The target is a glutaredoxin domain-containing protein from Bacillaceae. The site lies along its C-terminal stretch, where an acidic loop leads into a strand and then a helix, with the N-terminus close by.

Target sequence: MIMNTKVVIYTAEGCSFCIKQKEWLDNHSIEYKEKKVEFEKNRQELLEKKVLGVPYTIIKIEDEPNEITVAGFKLNKLESLLLED

The binder is a nanobody, numbered sequentially rather than by an antibody scheme.

Starting sequence: QVQLQESGGGLVQAGGSLRLSCAASGSISSIKSMGWYRQAPGKEREFVAGILIDGVDLYADSVKGRFTISRDNAKNTVYLQMNSLKPEDTAVYYCAVTDRDSLRALLRPRSSDLYWGQGTQVTVSS

In silico complex, binder last:
Amino acid sequence: MIMNTKVVIYTAEGCSFCIKQKEWLDNHSIEYKEKKVEFEKNRQELLEKKVLGVPYTIIKIEDEPNEITVAGFKLNKLESLLLED
Amino acid sequence: QVQLQESGGGLVQAGGSLRLSCAASGSISSIKSMGWYRQAPGKEREFVAGILIDGVDLYADSVKGRFTISRDNAKNTVYLQMNSLKPEDTAVYYCAVTDRDSLRALLRPRSSDLYWGQGTQVTVSS
Repeated sequence: MIMNTKVVIYTAEGCSFCIKQKEWLDNHSIEYKEKKVEFEKNRQELLEKKVLGVPYTIIKIEDEPNEITVAGFKLNKLESLLLED
Repeated sequence: QVQLQESGGGLVQAGGSLRLSCAASGSISSIKSMGWYRQAPGKEREFVAGILIDGVDLYADSVKGRFTISRDNAKNTVYLQMNSLKPEDTAVYYCAVTDRDSLRALLRPRSSDLYWGQGTQVTVSS
């Protein structure tokens, strides 16, 4: 079976770049789990990582032991990570 | 088709620096993306850093801020400047290249057409 790529995006209410990134993911049929920082557990997870802003994206590729992280709204990087070349 | 020559490994004390180089030859005009990987004893090979032909780069979180990937397209050579080295960085470091212009290709090495170097040992003593 072909390995999955798992995408998690941390978001906040009123974050326009979070909305744009989710629209981009939806437009490309990329499944993701949204973690809203309004929930205290999700906010604490970002604080432990010393992350100060959203959107914050974690990408786990089945073959790769390390998680890949993208801070901020960086479509060129997301495109290269998540779309077929 | 593509031949890779890695160099720059060695023994260094914690806090020190090393610069790895990987020169590619052969079908040079087809090389689009280049990356560095490492494998420590008893661990899986892991991605360290990657760079696209236009300079877009990506780092594993464990090396962000300490390692810098760069490339010289005229020489078809990729470099890894490793600063603030820790014993945990001890591993065999491999370079790999592909004709795909994609960070994803570097992160899915088993499903990608990567050409691999033979590896260079980096040992960081405490």

All structures and binding effects here come from computation, not measurement. Each variant is compared with the parent, meaning the best design so far.

The binder's L103, in CDR3, rests against S80 and L81 of the target's helix and makes a backbone hydrogen bond to S80. Is L103P a gain, a loss or neutral for binding?

Prediction: A large loss. The variant finds no reliable docked position. Proline shortens the side chain and constrains the backbone, and either could spoil the fit.

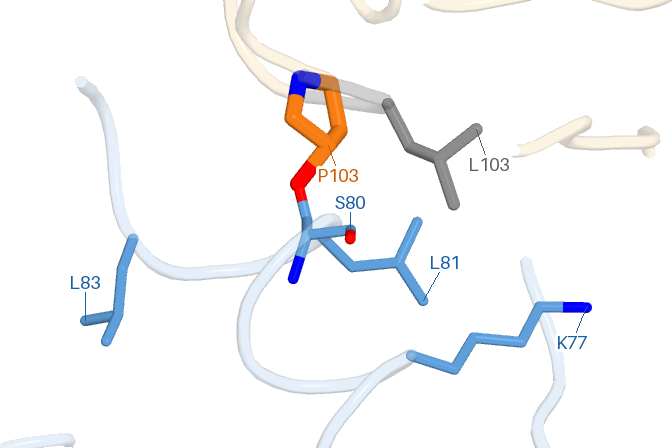
L103P near target K77, S80, L81 and L83, with the old side chain in gray, the new one in orange and target residues in blue. Dashes in these pictures mark polar contacts in a single prediction; a bond that most other predictions lack is treated as absent in the text.

Further along CDR3, R110 lies against the target's D63. Is binding gained or reduced with R110V?

Prediction: Neither; it is about the same, and the parent stays. Valine has no lasting target contact, and framework residues E46 and F47 stop packing on target P65 and I68. The arginine seems dispensable in this parent.

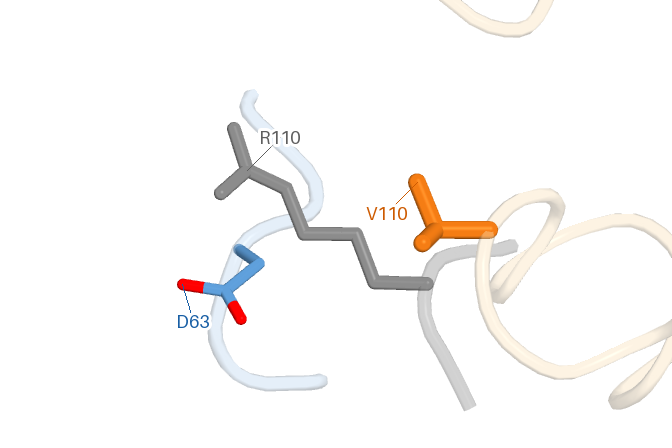
R110V beside target D63.

L103V puts a smaller hydrophobic residue where leucine meets target S80 and L81. How does this variant compare with the parent?

Prediction: It binds far worse, with no convincing complex. Valine is shorter and branches next to the backbone, so hydrophobicity alone is apparently not enough.

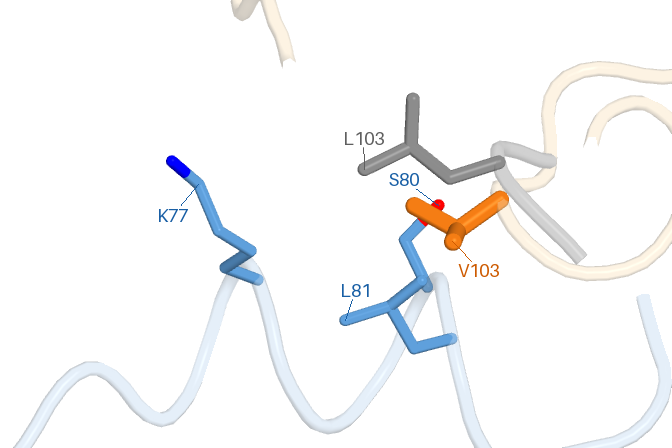
L103V, laid onto the parent's pose, with target K77, S80 and L81.

In CDR2, L58 sits against the target's I68 and L81. Does L58N gain or lose affinity?

Prediction: It loses affinity, and its placement becomes uncertain. Asparagine is close to leucine in size, but its polar amide is probably a poor partner for these hydrocarbon side chains.

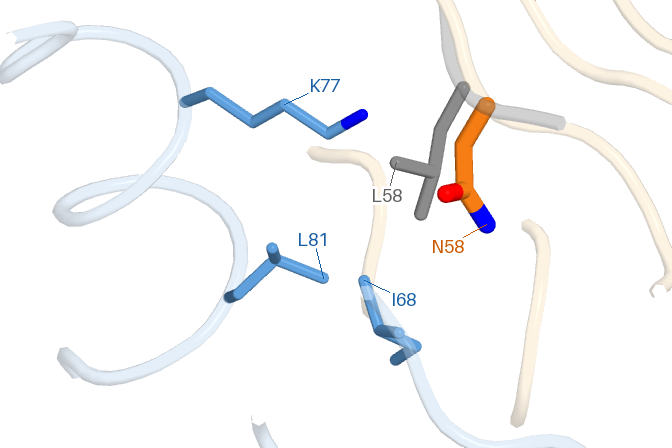
L58N with target I68, K77 and L81.

If you tried L58R at that same contact with target I68 and L81, what would you anticipate?

Prediction: A steep decline, with no dependable binding geometry. Arginine likely brings too much length and charge to a hydrophobic patch.

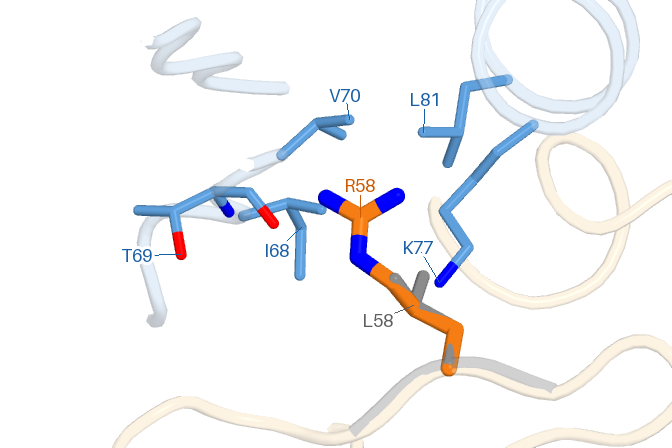
L58R, laid onto the parent's pose, with target I68, T69, V70, K77 and L81.

CDR3 residue S102 touches the target's last residue, D85. Would you label S102P a gain, a loss or neutral?

Prediction: A large loss. No well-defined complex emerges. Proline removes the hydroxyl and the backbone NH, and may distort the loop just before L103.

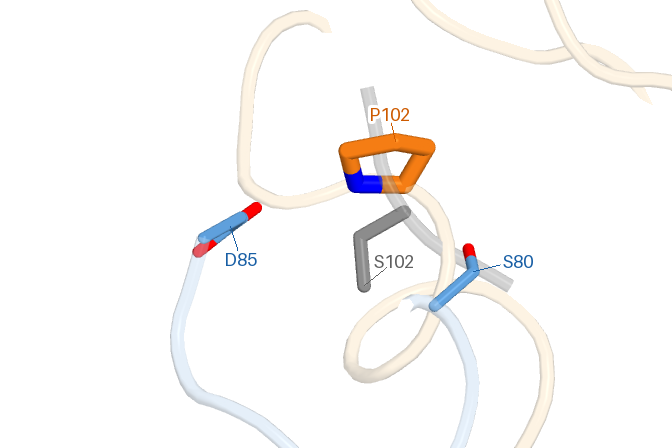
S102P, laid onto the parent's pose, with target S80 and D85.

L103T replaces the leucine on target S80 and L81 with threonine. Is binding gained or reduced?

Prediction: Greatly reduced, and the binder cannot be placed with confidence. Threonine has valine's short, branched shape and adds polarity, so it presumably covers L81 poorly.

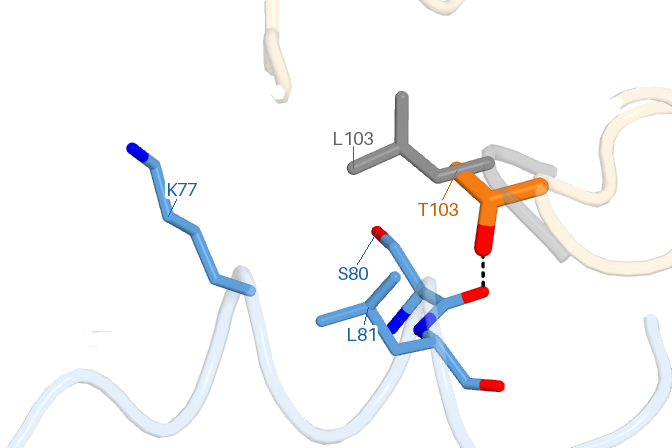
L103T with target K77, S80 and L81.

R108, in CDR3, only grazes the target's M3. Following R108S, how does the binder compare with the parent?

Prediction: It binds far better and becomes the new parent. Serine merely brushes target I61 and D63, but its neighbors gain contacts: R104 hydrogen-bonds to T5, L107 reaches E64, and R110 makes a backbone hydrogen bond to D63. Framework residues E46 and F47 give up some contacts. A small side chain may let CDR3 settle more comfortably against the target.

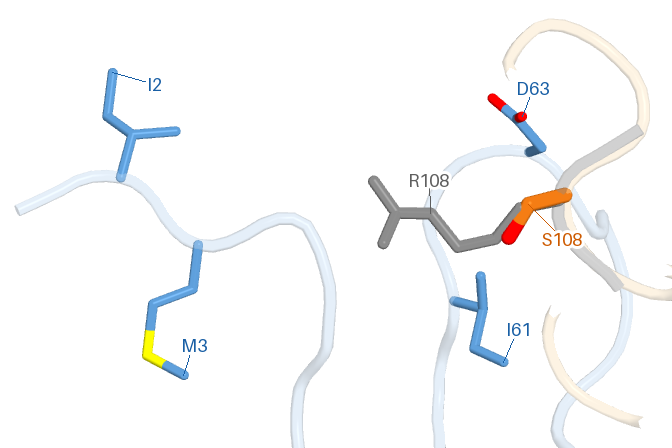
R108S with target I2, M3, I61 and D63.

The binder's S102 touches target D85, while R104 lies on L81 and hydrogen-bonds to T5 and the backbones of S80 and L81. Does S102H+R104Y gain or lose affinity?

Prediction: It loses a great deal. Histidine bonds to the target backbone at S80 and L83. Tyrosine keeps the backbone bond to S80 and packs on I2 and I61, but lacks arginine's links to T5 and L81. The binder's R110 also leaves D63. Those losses may outweigh the new contacts, though neither substitution can be blamed individually.

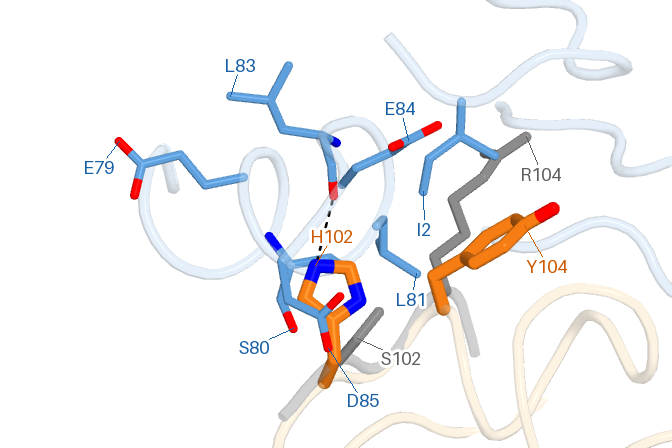
S102H+R104Y with target I2, S80, L81, L83, E84 and D85.

I28, in CDR1, has no lasting target contact, and S108 just skims target I61 and D63. What would you expect from I28T+S108R?

Prediction: A sharp decline. T28 stays out of the interface and R108 packs on target I61, while the L107 contact with E64 and the R110 contacts with D63 disappear. Undoing R108S is the likely cause, although I28T may contribute.

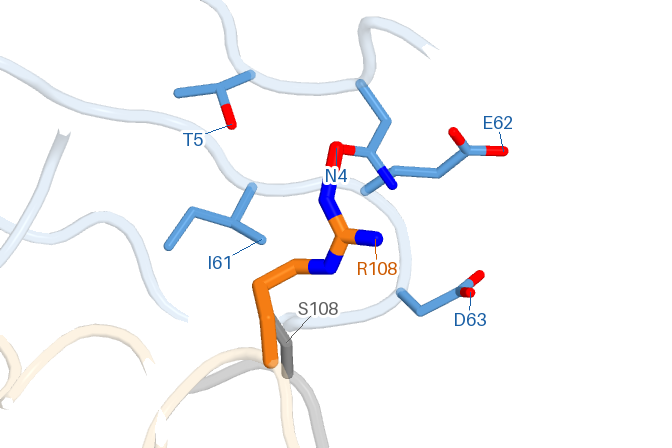
S108R with target N4, T5, I61, E62 and D63.

P109, in CDR3, makes only glancing contact with target D63. Is P109S a gain, a loss or neutral?

Prediction: A loss. Serine touches D63 just as lightly. Some framework contacts return, but S102 leaves target D85, L107 leaves E64, and R110 loses its backbone bond to D63. Serine may leave this part of the loop too flexible.

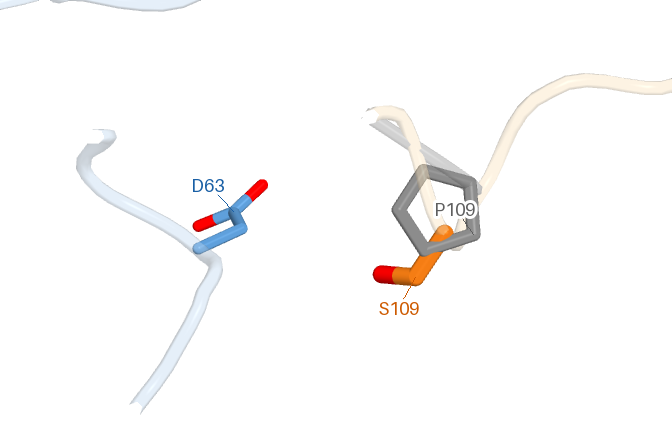
P109S beside target D63.

L103N swaps the leucine against target S80 and L81 for a polar residue of similar size. Is binding gained or reduced?

Prediction: Heavily reduced, with no trustworthy docking. Together with the other substitutions here, this suggests that the position needs both leucine's reach and its nonpolar surface.

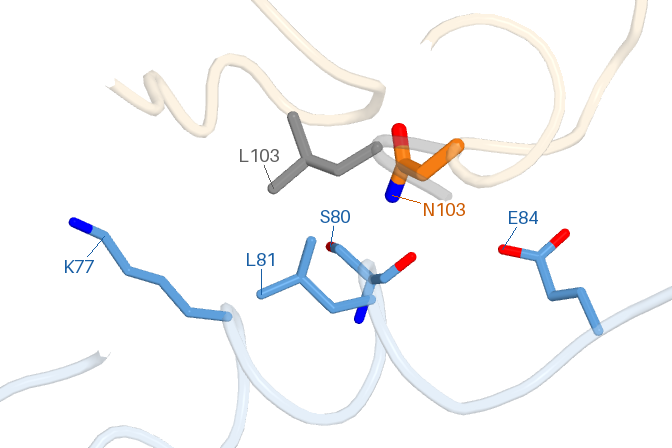
L103N with target K77, S80, L81 and E84.

V56, in CDR2, makes no consistent contact with the target. How does V56I compare with the parent?

Prediction: It binds better and is carried forward. Isoleucine just reaches target N76 and K77, with no contact changes elsewhere. Its extra carbon may fill a little space at the rim, though so light a touch is only a partial explanation.

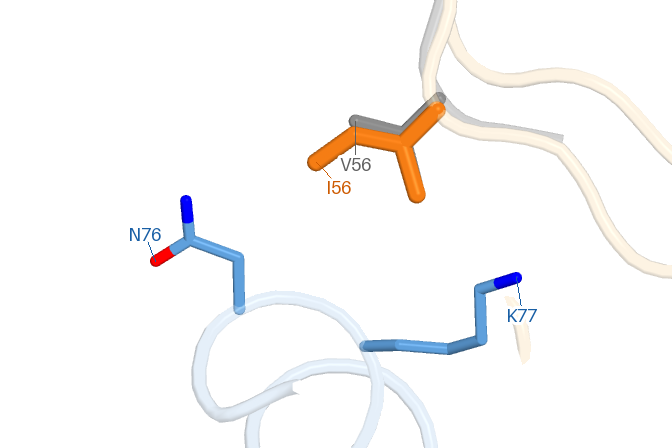
V56I with target N76 and K77.

In CDR3, D101 grazes target S80 and D85, and P109 now rests on D63. Does D101P+P109T gain or lose affinity?

Prediction: It gains affinity, and both substitutions join the parent. P101 packs on target D85, T109 makes a backbone hydrogen bond to D63, and R110 forms a salt bridge with D63. Framework F47 packs on target E64, although E46 also comes close to that like charge. Removing a negative charge near D85 and improving the hold on D63 are both plausible reasons, and this variant cannot separate them.

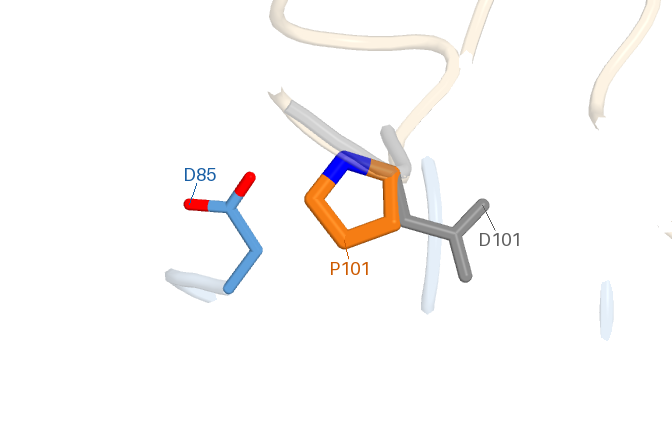
D101P beside target D85.

L52, in CDR2, lightly touches target S80, and R100, in CDR3, lightly touches D85. If you tried L52M+R100Y, what would you anticipate?

Prediction: A large decline. Methionine still only brushes S80, tyrosine has no stable target contact, and S102 comes away from D85. Losing a positive charge near the acidic C-terminus could matter, but these small contact changes do not account well for the size of the drop.

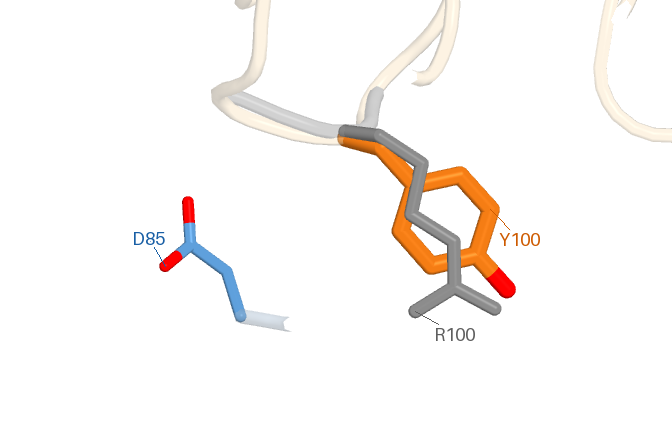
R100Y beside target D85.

CDR3 residue L107 nestles against the target's I61, E64 and I68. Would you call L107R a gain, a loss or neutral?

Prediction: A large loss, with no settled binding position. Although E64 offers an opposite charge, the two isoleucines probably call for a nonpolar partner.

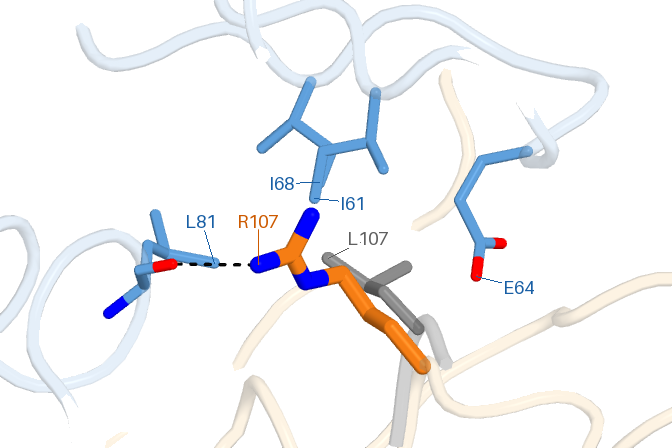
L107R with target I61, E64, I68 and L81.

In the current parent, L58 packs on target I68. Is binding gained or reduced with L58F?

Prediction: Strongly reduced. The ring lies against target K77, S80 and L81 instead. New contacts appear at F47 and S108, but L103 loses its backbone bond to S80 and S102 leaves D85. The bulkier side chain seems to crowd CDR3's hold on the helix.

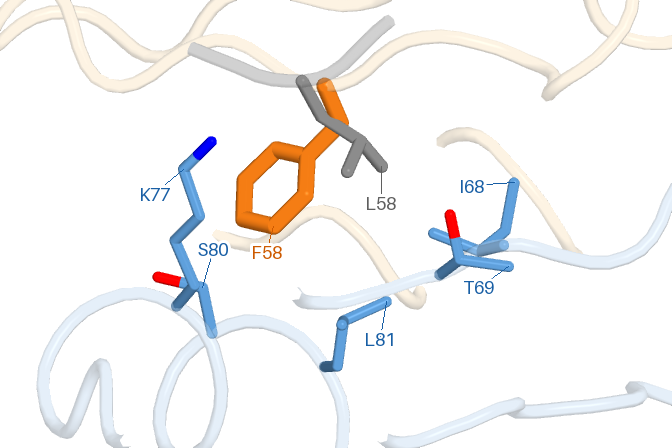
L58F with target I68, T69, K77, S80 and L81.

S108 now has only a faint contact with target D63. Following S108R on its own, how does the binder compare with the parent?

Prediction: It binds worse. Arginine forms a salt bridge with target E84, yet framework E44 leaves P65, and F47 trades its backbone bond to E64 for one to N66. As before, a long side chain here appears to shift how the binder meets the acidic loop.

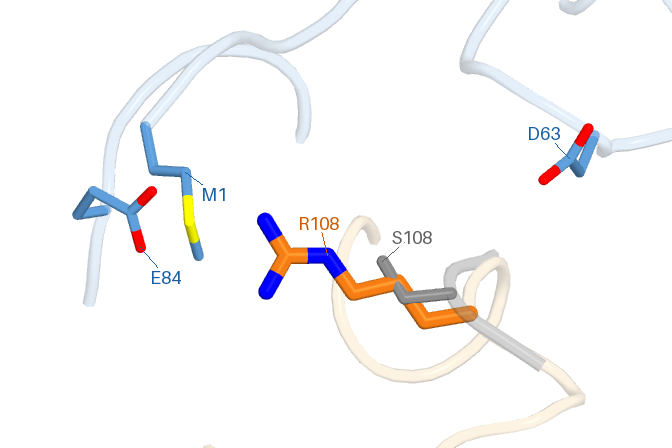
S108R with target M1, D63 and E84.

L103 holds target S80 and L81, while L107 covers I61, E64 and I68. Does L103P+L107G gain or lose affinity?

Prediction: It loses much of its affinity, and no credible complex forms. Both leucine side chains are gone, which likely strips away the hydrophobic center of the CDR3 contact. L103P was already damaging alone, so the effect of glycine remains unknown.

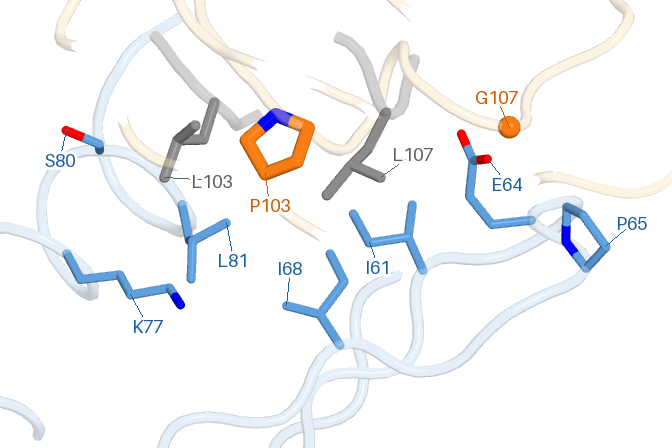
L103P+L107G with target I61, E64, P65, I68, K77, S80 and L81.

The best design overall is V56I+D101P+R108S+P109T. It is predicted to bind far better than the starting nanobody, and its modelled interface is a confident one.

Final sequence: QVQLQESGGGLVQAGGSLRLSCAASGSISSIKSMGWYRQAPGKEREFVAGILIDGIDLYADSVKGRFTISRDNAKNTVYLQMNSLKPEDTAVYYCAVTDRPSLRALLSTRSSDLYWGQGTQVTVSS

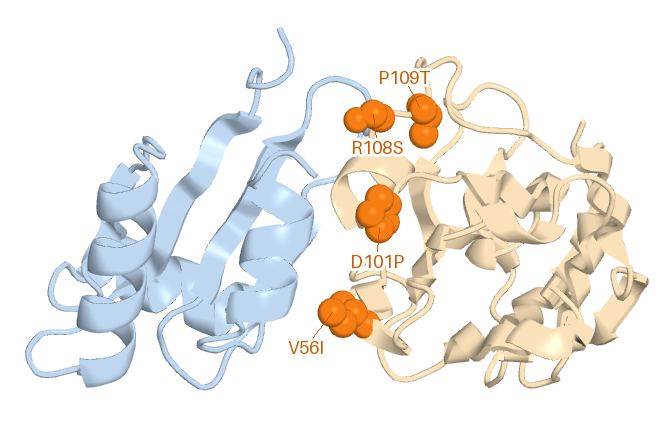
The final complex, with the target in pale blue, the binder in pale orange and the side chains that differ from the start as orange spheres.

For this target, the predictions favor a hydrophobic center made of binder L58, L103 and L107, covering target I61, I68 and L81. Leucine is preferred over every alternative tried at these positions, including shorter or polar residues at 103, polar or aromatic ones at 58, and arginine at 58 or 107.

Around that center, the favored design uses polar contacts. Binder S102 bonds to target D85, R104 to T5 and the end of the helix, and T109 and R110 to D63. D57 pairs with target K77, and framework D61 and K64 bond to T69, though these three binder residues were never varied.

At the edges, the predictions favor isoleucine at 56, a small serine at 108, and P101 together with T109. They argue against proline at 102 or 103, serine at 109, and arginine at 108, even when that arginine finds a salt bridge. New contacts tend not to pay off when they disturb the binder's hold on the helix or the acidic loop.